Engineer: The target is a bacterial M19 peptidase: MDRLGMILDVTHLSDECFWQALDIHQGTVWASHSNCRALVPDPRQFDDDQIKGLIARGGVMGAALDAWMMVPGWTRGKTTPQEMGLKLEVICDHIDHVCQLAGNALHSGIGTDLDGGYGIEQTPEDLDTIADLARIPAMLGKRGYKEEDIANIMHGNYLRLLREAWAE

The starting design is an 85-residue minibinder: SMHMIILPHSNLVVVEDSDAWFVGIMGSSYDDDGNEIFDVEVARVDKDGNVTVYKIRVRVDKDGNITVTVLDDPDLDVTVEVVHQ

Folding the sequences together gives this model.
Amino acid sequence: MDRLGMILDVTHLSDECFWQALDIHQGTVWASHSNCRALVPDPRQFDDDQIKGLIARGGVMGAALDAWMMVPGWTRGKTTPQEMGLKLEVICDHIDHVCQLAGNALHSGIGTDLDGGYGIEQTPEDLDTIADLARIPAMLGKRGYKEEDIANIMHGNYLRLLREAWAE
Amino acid sequence: SMHMIILPHSNLVVVEDSDAWFVGIMGSSYDDDGNEIFDVEVARVDKDGNVTVYKIRVRVDKDGNITVTVLDDPDLDVTVEVVHQ
Repeated sequence: MDRLGMILDVTHLSDECFWQALDIHQGTVWASHSNCRALVPDPRQFDDDQIKGLIARGGVMGAALDAWMMVPGWTRGKTTPQEMGLKLEVICDHIDHVCQLAGNALHSGIGTDLDGGYGIEQTPEDLDTIADLARIPAMLGKRGYKEEDIANIMHGNYLRLLREAWAE
Repeated sequence: SMHMIILPHSNLVVVEDSDAWFVGIMGSSYDDDGNEIFDVEVARVDKDGNVTVYKIRVRVDKDGNITVTVLDDPDLDVTVEVVHQ
């Protein structure tokens, strides 16, 4: 029985630890749920250099649906999706930022950081069930992504990395 | 026939199927006996764009034995691998 190769998840790492981990780990790497600091200026998000570093390693960055990571100015526990007008489509801003830095759609994915049944007040106002995520393909299509790109973002990019890790 | 890979450290679910694509979410917890519980929701999107949601409970006992319960669809064949990293 082949063992799955080790995958480094860089989510939650401090900036210093992020670069140290990338330097040490030579195998597959991803971020399971991280968003873009260019859009949400918080140390929890990745800056453009970190995103490029992940891309250069062939990694995938999973966009998160936790509201405080999607838009600036969100106070967890107080801000509501209705008062900010937070829509699911905002996730596509984070996806598009990664894809623009990469020049392709091979390095963005869906994270989501949803804990199955809590915190709907901490998610977009139009995200009530996981079935609502099926609307993301059409949103990406309106932004000019082709069907193959959309399939990679929604599903294929993480599956590819798992298969690569298994081959190692 | 659905092969589901759970990566608890990454809070990530990846589904492998030849005929559809999937997006999954999970929550994790422990039951009173100390078994690891993953409550997984998977949205399957078929070639026609139809969406079906599956709710799956995965229980891992202290010996690593996996029990899979597909809520509301007992005929769905799901195999599960839990990868602790």

Where do they meet?

Analyst: The binder's strands cover a largely hydrophobic surface. Binder Leu7, Leu12 and Val14 lie on a patch formed by target Trp30, Tyr158, Leu159 and Leu162. The third strand crosses target Ile130, Leu133, Met154 and His155, while binder Ser10 hydrogen-bonds to target Asp9. All structures and binding effects here are computed, and none is an experimental measurement.

Engineer: What happens when the binder takes Trp21 to Tyr and Val45 to Ile?

Analyst: The pair is predicted to stabilize the complex, and both swaps carry forward. On the third strand, Tyr21 keeps target Pro137 and Met154 and trades His155 for Ile150 and Ala151. On the fourth, the longer Ile45 rests against target Ala134, which valine only grazed. Either swap could be responsible.

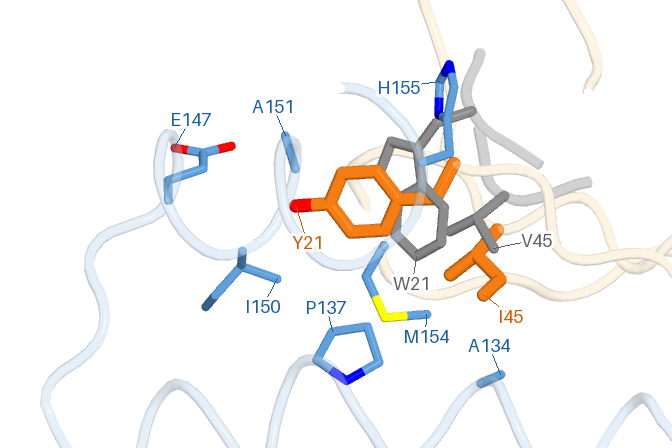
Trp21 to Tyr and Val45 to Ile, with old side chains gray, new ones orange, and target residues, including Ala134, Pro137 and Ile150, blue. These views use one predicted model apiece and draw its polar contacts as dashes; only those that persist from model to model count as bonds in the text.

Engineer: And Val23 to Ile?

Analyst: It is expected to make little difference and is not kept. Valine meets target Leu133, and isoleucine adds Ile110 and Met154. However, binder Ile25 loses target Thr112, which may offset the gain.

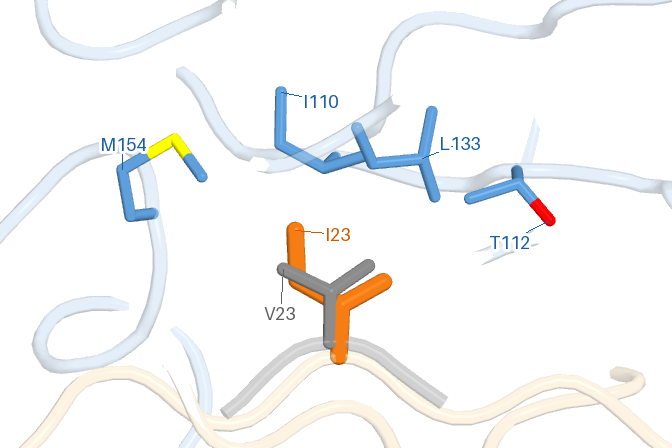
Val23 to Ile beside target Ile110, Thr112, Leu133 and Met154.

Engineer: What about Phe22 to Tyr?

Analyst: Predicted stability is about the same, so phenylalanine stays. A marginal contact with target His155 becomes a backbone hydrogen bond, without evident benefit.

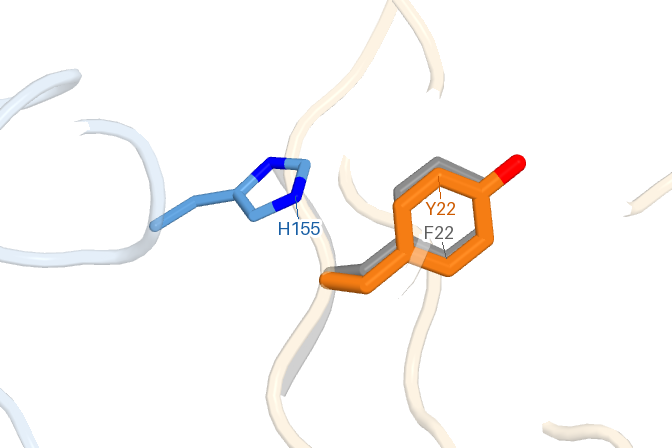
Phe22 to Tyr beside target His155.

Engineer: Glu16 to Asp with Val23 to Pro?

Analyst: This mutant is predicted to be neutral and is set aside. The shorter acid at loop position 16 preserves the salt bridge to target Arg163, and proline, like valine, touches target Leu133.

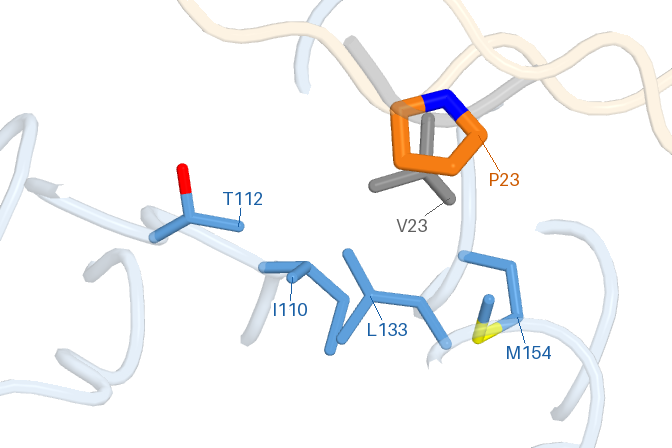
Val23 to Pro beside target Ile110, Leu133 and Met154.

Engineer: Met4 to Leu, in the first strand?

Analyst: It is expected to help, and joins the best design so far. Neither residue has a lasting target contact. Elsewhere, binder Val23 gains target Ile110 and Met154, while binder Tyr21 loses that methionine. The effect may be indirect, as the local contacts do not explain it.

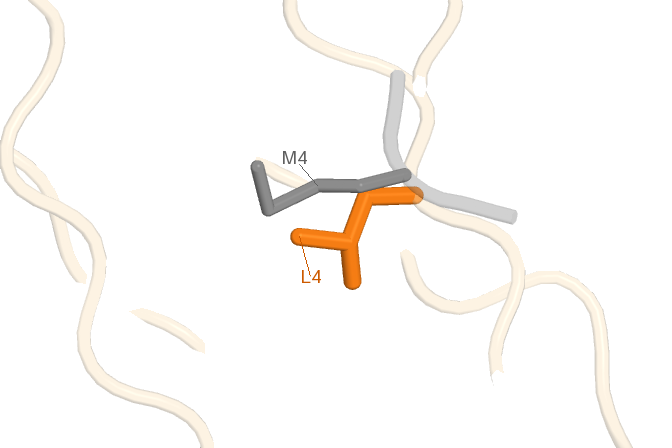
Met4 to Leu, with no target residue near enough to show.

Engineer: How does Ser10 to Ala with Gly27 to Ser fare?

Analyst: It is predicted to destabilize the complex. The hydroxyl of loop residue Ser10 bonds to target Asp9 and Trp30, whereas alanine keeps only the backbone bond to target Ser32. Position 27 stays at the fringe, so the missing hydroxyl is the likelier cause.

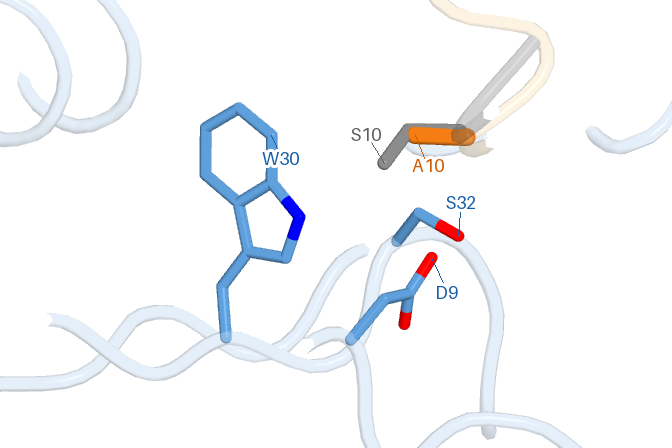
Ser10 to Ala beside target Asp9, Trp30 and Ser32.

Engineer: Val23 to Tyr with Ser28 to Arg?

Analyst: Together they are expected to hurt. Tyrosine bonds to the backbone of target Leu133 and Ala134 but leaves Ile110 for Ile130, and arginine loses serine's faint contact with target Asp115. The ring may be too bulky, though the swaps are not separated.

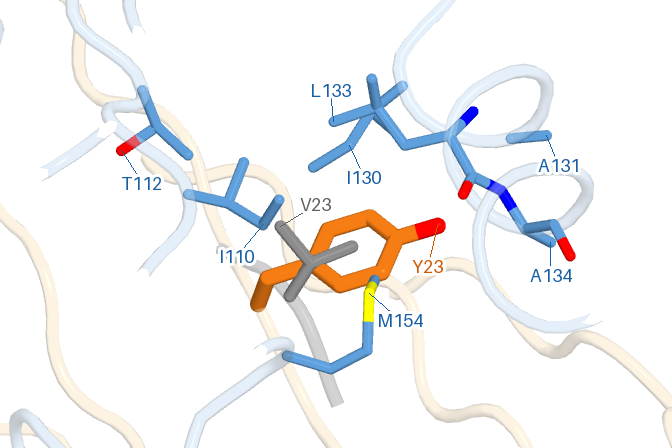
Val23 to Tyr among target Ile110, Ile130, Leu133 and Ala134.

Engineer: Phe22 to Gln with Glu41 to Met?

Analyst: The prediction is a strongly destabilized complex. Glutamine only brushes target His155, where phenylalanine sat snugly, while methionine meets target Ile130 as glutamate did. Losing the aromatic ring plausibly contributes.

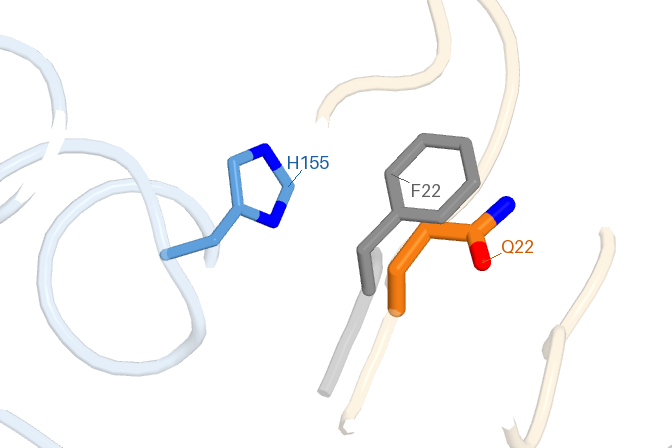
Phe22 to Gln beside target His155.

Engineer: What of Val13 to Asp with Gly24 to Glu?

Analyst: This mutant is expected to hurt badly. Position 13 still has no stable target contact, and Glu24 meets target Tyr118 in place of glycine's backbone bond to target Thr112. The binder shifts, and its Ser10 loses its hydrogen bonds. Either new acid could be disturbing the strands.

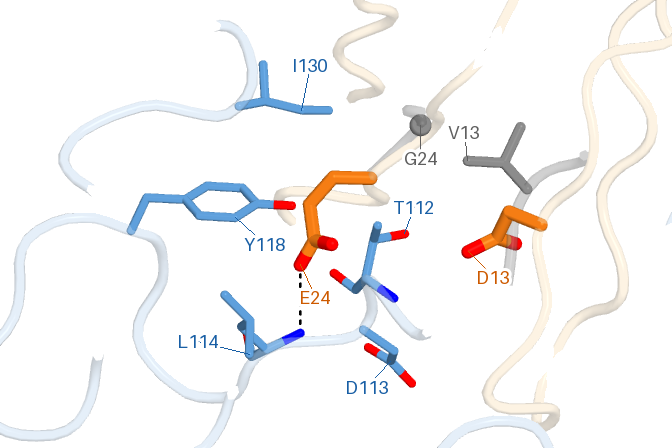
Gly24 to Glu and Val13 to Asp, with the old binder overlaid on the new pose, near target Thr112 and Tyr118.

Engineer: Ser10 to Thr with Val42 to Leu?

Analyst: The pair is predicted to destabilize the complex. Threonine touches target Asp9 and Trp30 without serine's hydrogen bonds, perhaps because its methyl group misaligns the hydroxyl. Position 42 only skims target Ile130 either way, but could still share the blame.

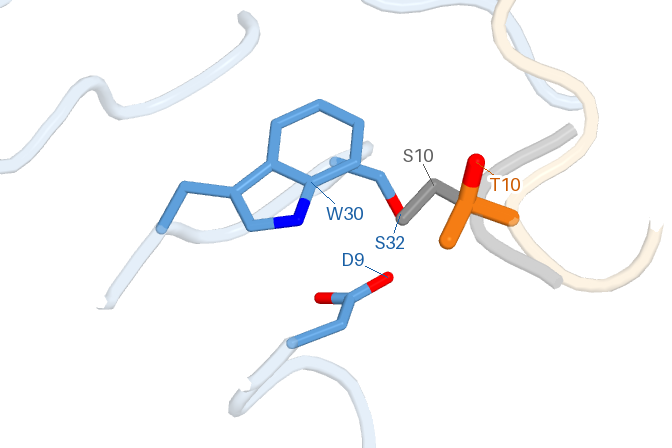
Ser10 to Thr beside target Asp9, Trp30 and Ser32.

Engineer: And Val23 to Ile, now with Leu4 present?

Analyst: This time it is predicted to stabilize the complex, and it carries forward. Isoleucine keeps target Ile110, Leu133 and Met154 and adds Thr112, although binder Glu16 loses its salt bridge. The extra carbon may fill this mostly hydrophobic pocket better, but the earlier neutral result suggests the benefit depends on the rest of the binder.

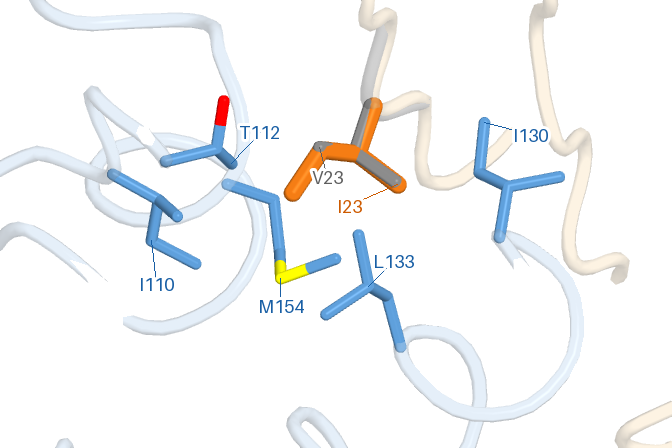
Val23 to Ile among target Ile110, Thr112, Leu133 and Met154.

Engineer: Phe22 to Tyr with Asp48 to Asn?

Analyst: Against the best design so far, this is expected to hurt. Either ring lies against target His155, and loop position 48 stays off the interface. Binder Ser10 and Leu12 lose packing against target Trp30 and Ser32, respectively, for no obvious reason.

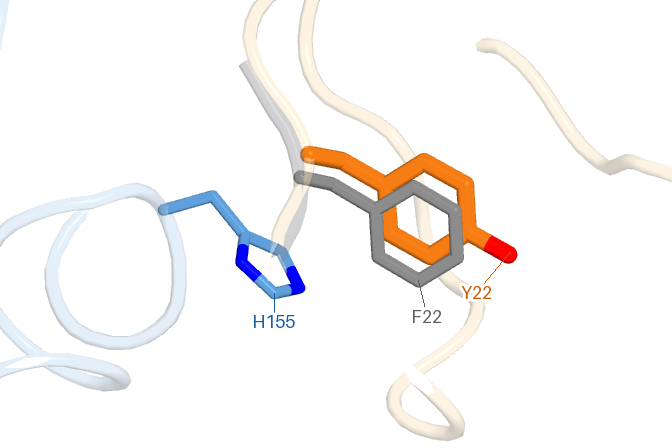
Phe22 to Tyr near target His155.

Engineer: Ser10 to Ala on its own?

Analyst: It is predicted to destabilize the complex sharply. The hydrogen bonds to target Asp9, Trp30 and Ser32 give way to glancing contacts. With no accompanying swap, this supports serine's role as a polar anchor.

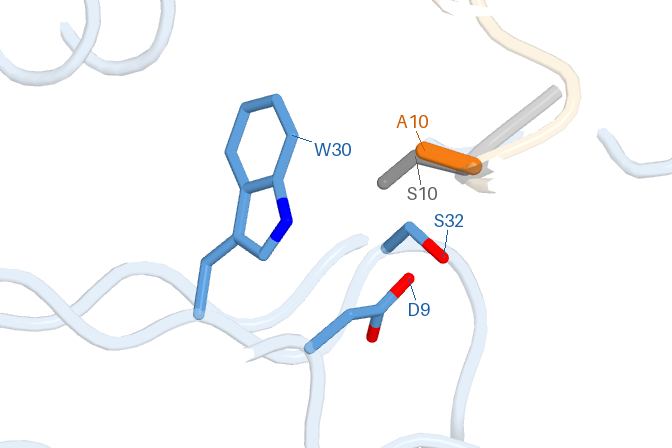
Ser10 to Ala near target Asp9, Trp30 and Ser32.

Engineer: Ala20 to Pro with Tyr21 to Asn?

Analyst: These are expected to hurt greatly. Proline gains a backbone bond to target His155, but the small, polar asparagine loses tyrosine's close fit with target Pro137, Ile150 and Ala151. That patch probably needs a large ring, though proline could also strain the loop.

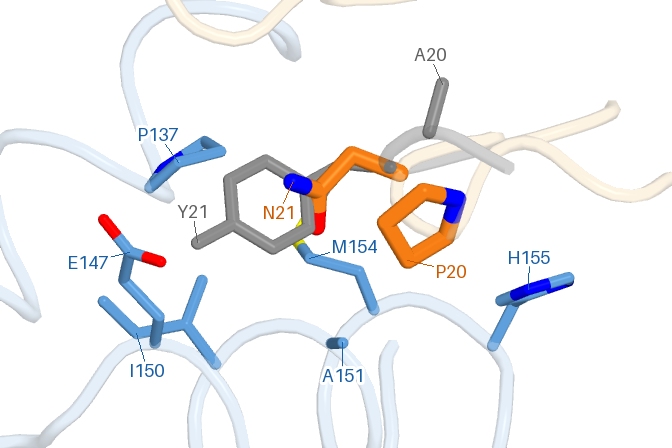
Tyr21 to Asn and Ala20 to Pro near target Pro137, Ile150, Ala151 and His155.

Engineer: Phe22 to Tyr alone, on the current design?

Analyst: Here it is predicted to destabilize the complex. Contact with target His155 persists, but binder Ser10 and Leu12 lose the same packing as in the mutant with Asn48. The added hydroxyl, tolerated earlier, seems to carry an indirect cost in this design.

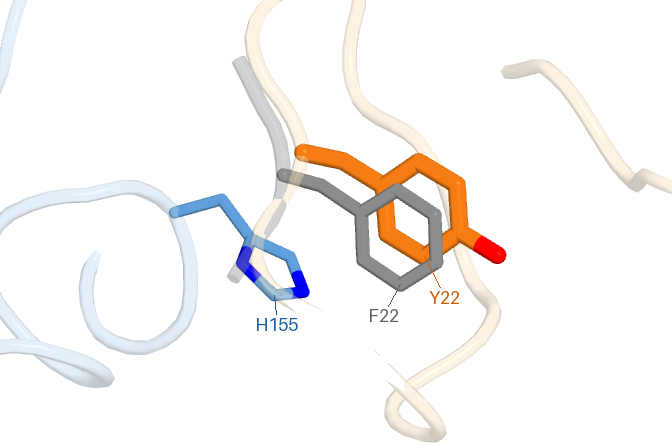
Phe22 to Tyr next to target His155.

Engineer: What does Gly24 to Ala do?

Analyst: It is expected to hurt severely. Both residues only graze target Thr112 and Ile130, yet binder Ser10, Leu12 and Val14 each lose some packing. As the Glu24 mutant also suggests, a side chain here may disturb how the strands sit.

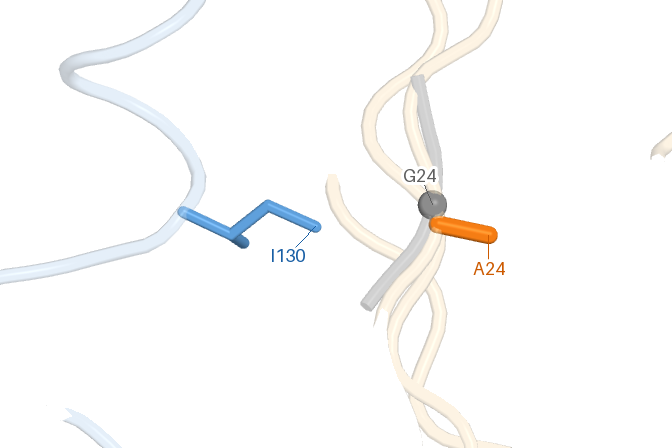
Gly24 to Ala beside target Ile130.

Engineer: Gly27 to Ser by itself?

Analyst: Predicted stability is essentially unchanged, so glycine remains. Serine makes fuller contact with target Asp115 to no apparent advantage. This fits Ala10 being the liability in their earlier pairing.

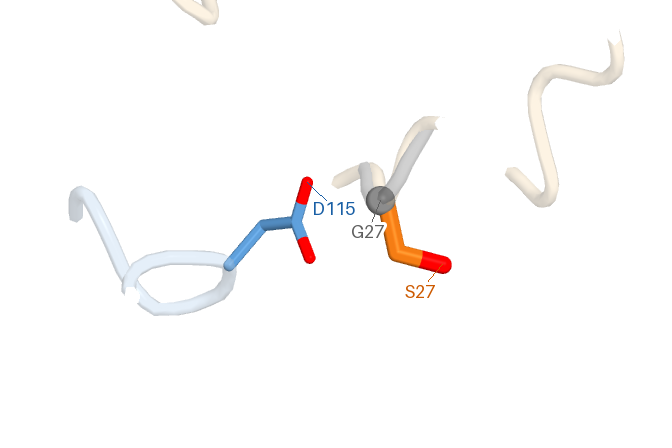
Gly27 to Ser beside target Asp115.

Engineer: And Val15 to Ala?

Analyst: It is predicted to destabilize the complex greatly. Either residue only skims target His155 and Leu159, so direct contacts explain little. Valine favors strands and may brace the second one, which would fit nearby binder Asp17 losing its backbone bond to target His155.

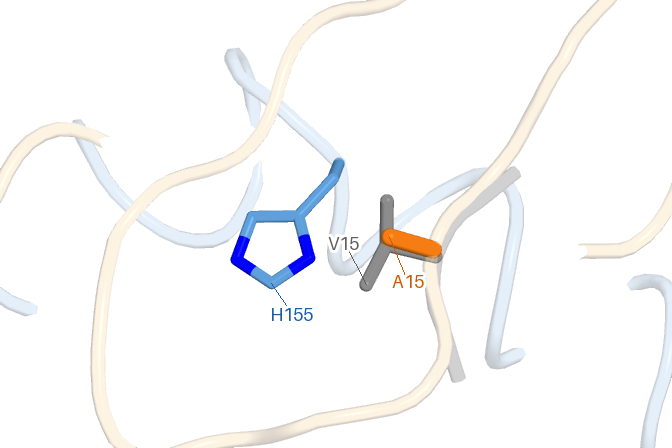
Val15 to Ala beside target His155.

Engineer: Which design comes out best overall?

Analyst: The one carrying Met4 to Leu, Trp21 to Tyr, Val23 to Ile and Val45 to Ile. It is predicted to form a far more stable complex than the starting design, with a confidently modelled interface.

Its sequence is: SMHLIILPHSNLVVVEDSDAYFIGIMGSSYDDDGNEIFDVEVARIDKDGNVTVYKIRVRVDKDGNITVTVLDDPDLDVTVEVVHQ

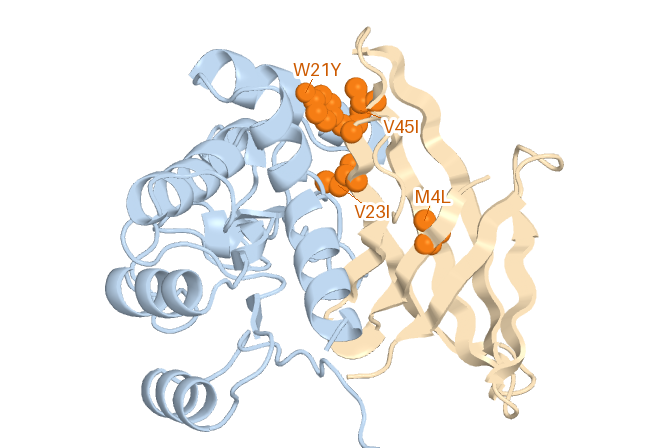
The final complex, with the target pale blue, the binder pale orange and the changed side chains as orange spheres.

Engineer: So what does this target want from a binder?

Analyst: The predictions favor hydrophobic strands with a small polar anchor, Ser10, bonded to target Asp9, Trp30 and Ser32. Binder Leu7, Leu12 and Val14, never varied, cover the patch around target Trp30 and Leu162. Position 23 suits an aliphatic side chain against target Ile110, Leu133 and Met154, preferably isoleucine when Leu4 is present. Phe22 suits target His155, and Tyr21 and Ile45 are favored as a pair, meeting target Pro137 and Ala134, respectively.

The predictions argue against alanine at binder positions 10, 15 and 24, and against tyrosine at 22 in the final design. Thr10, Asn21, Gln22, Tyr23 and acids at 13 or 24 also look unfavorable, though each appears only in a double mutant. Val15 and Gly24 are worth keeping even though they make little direct contact with the target.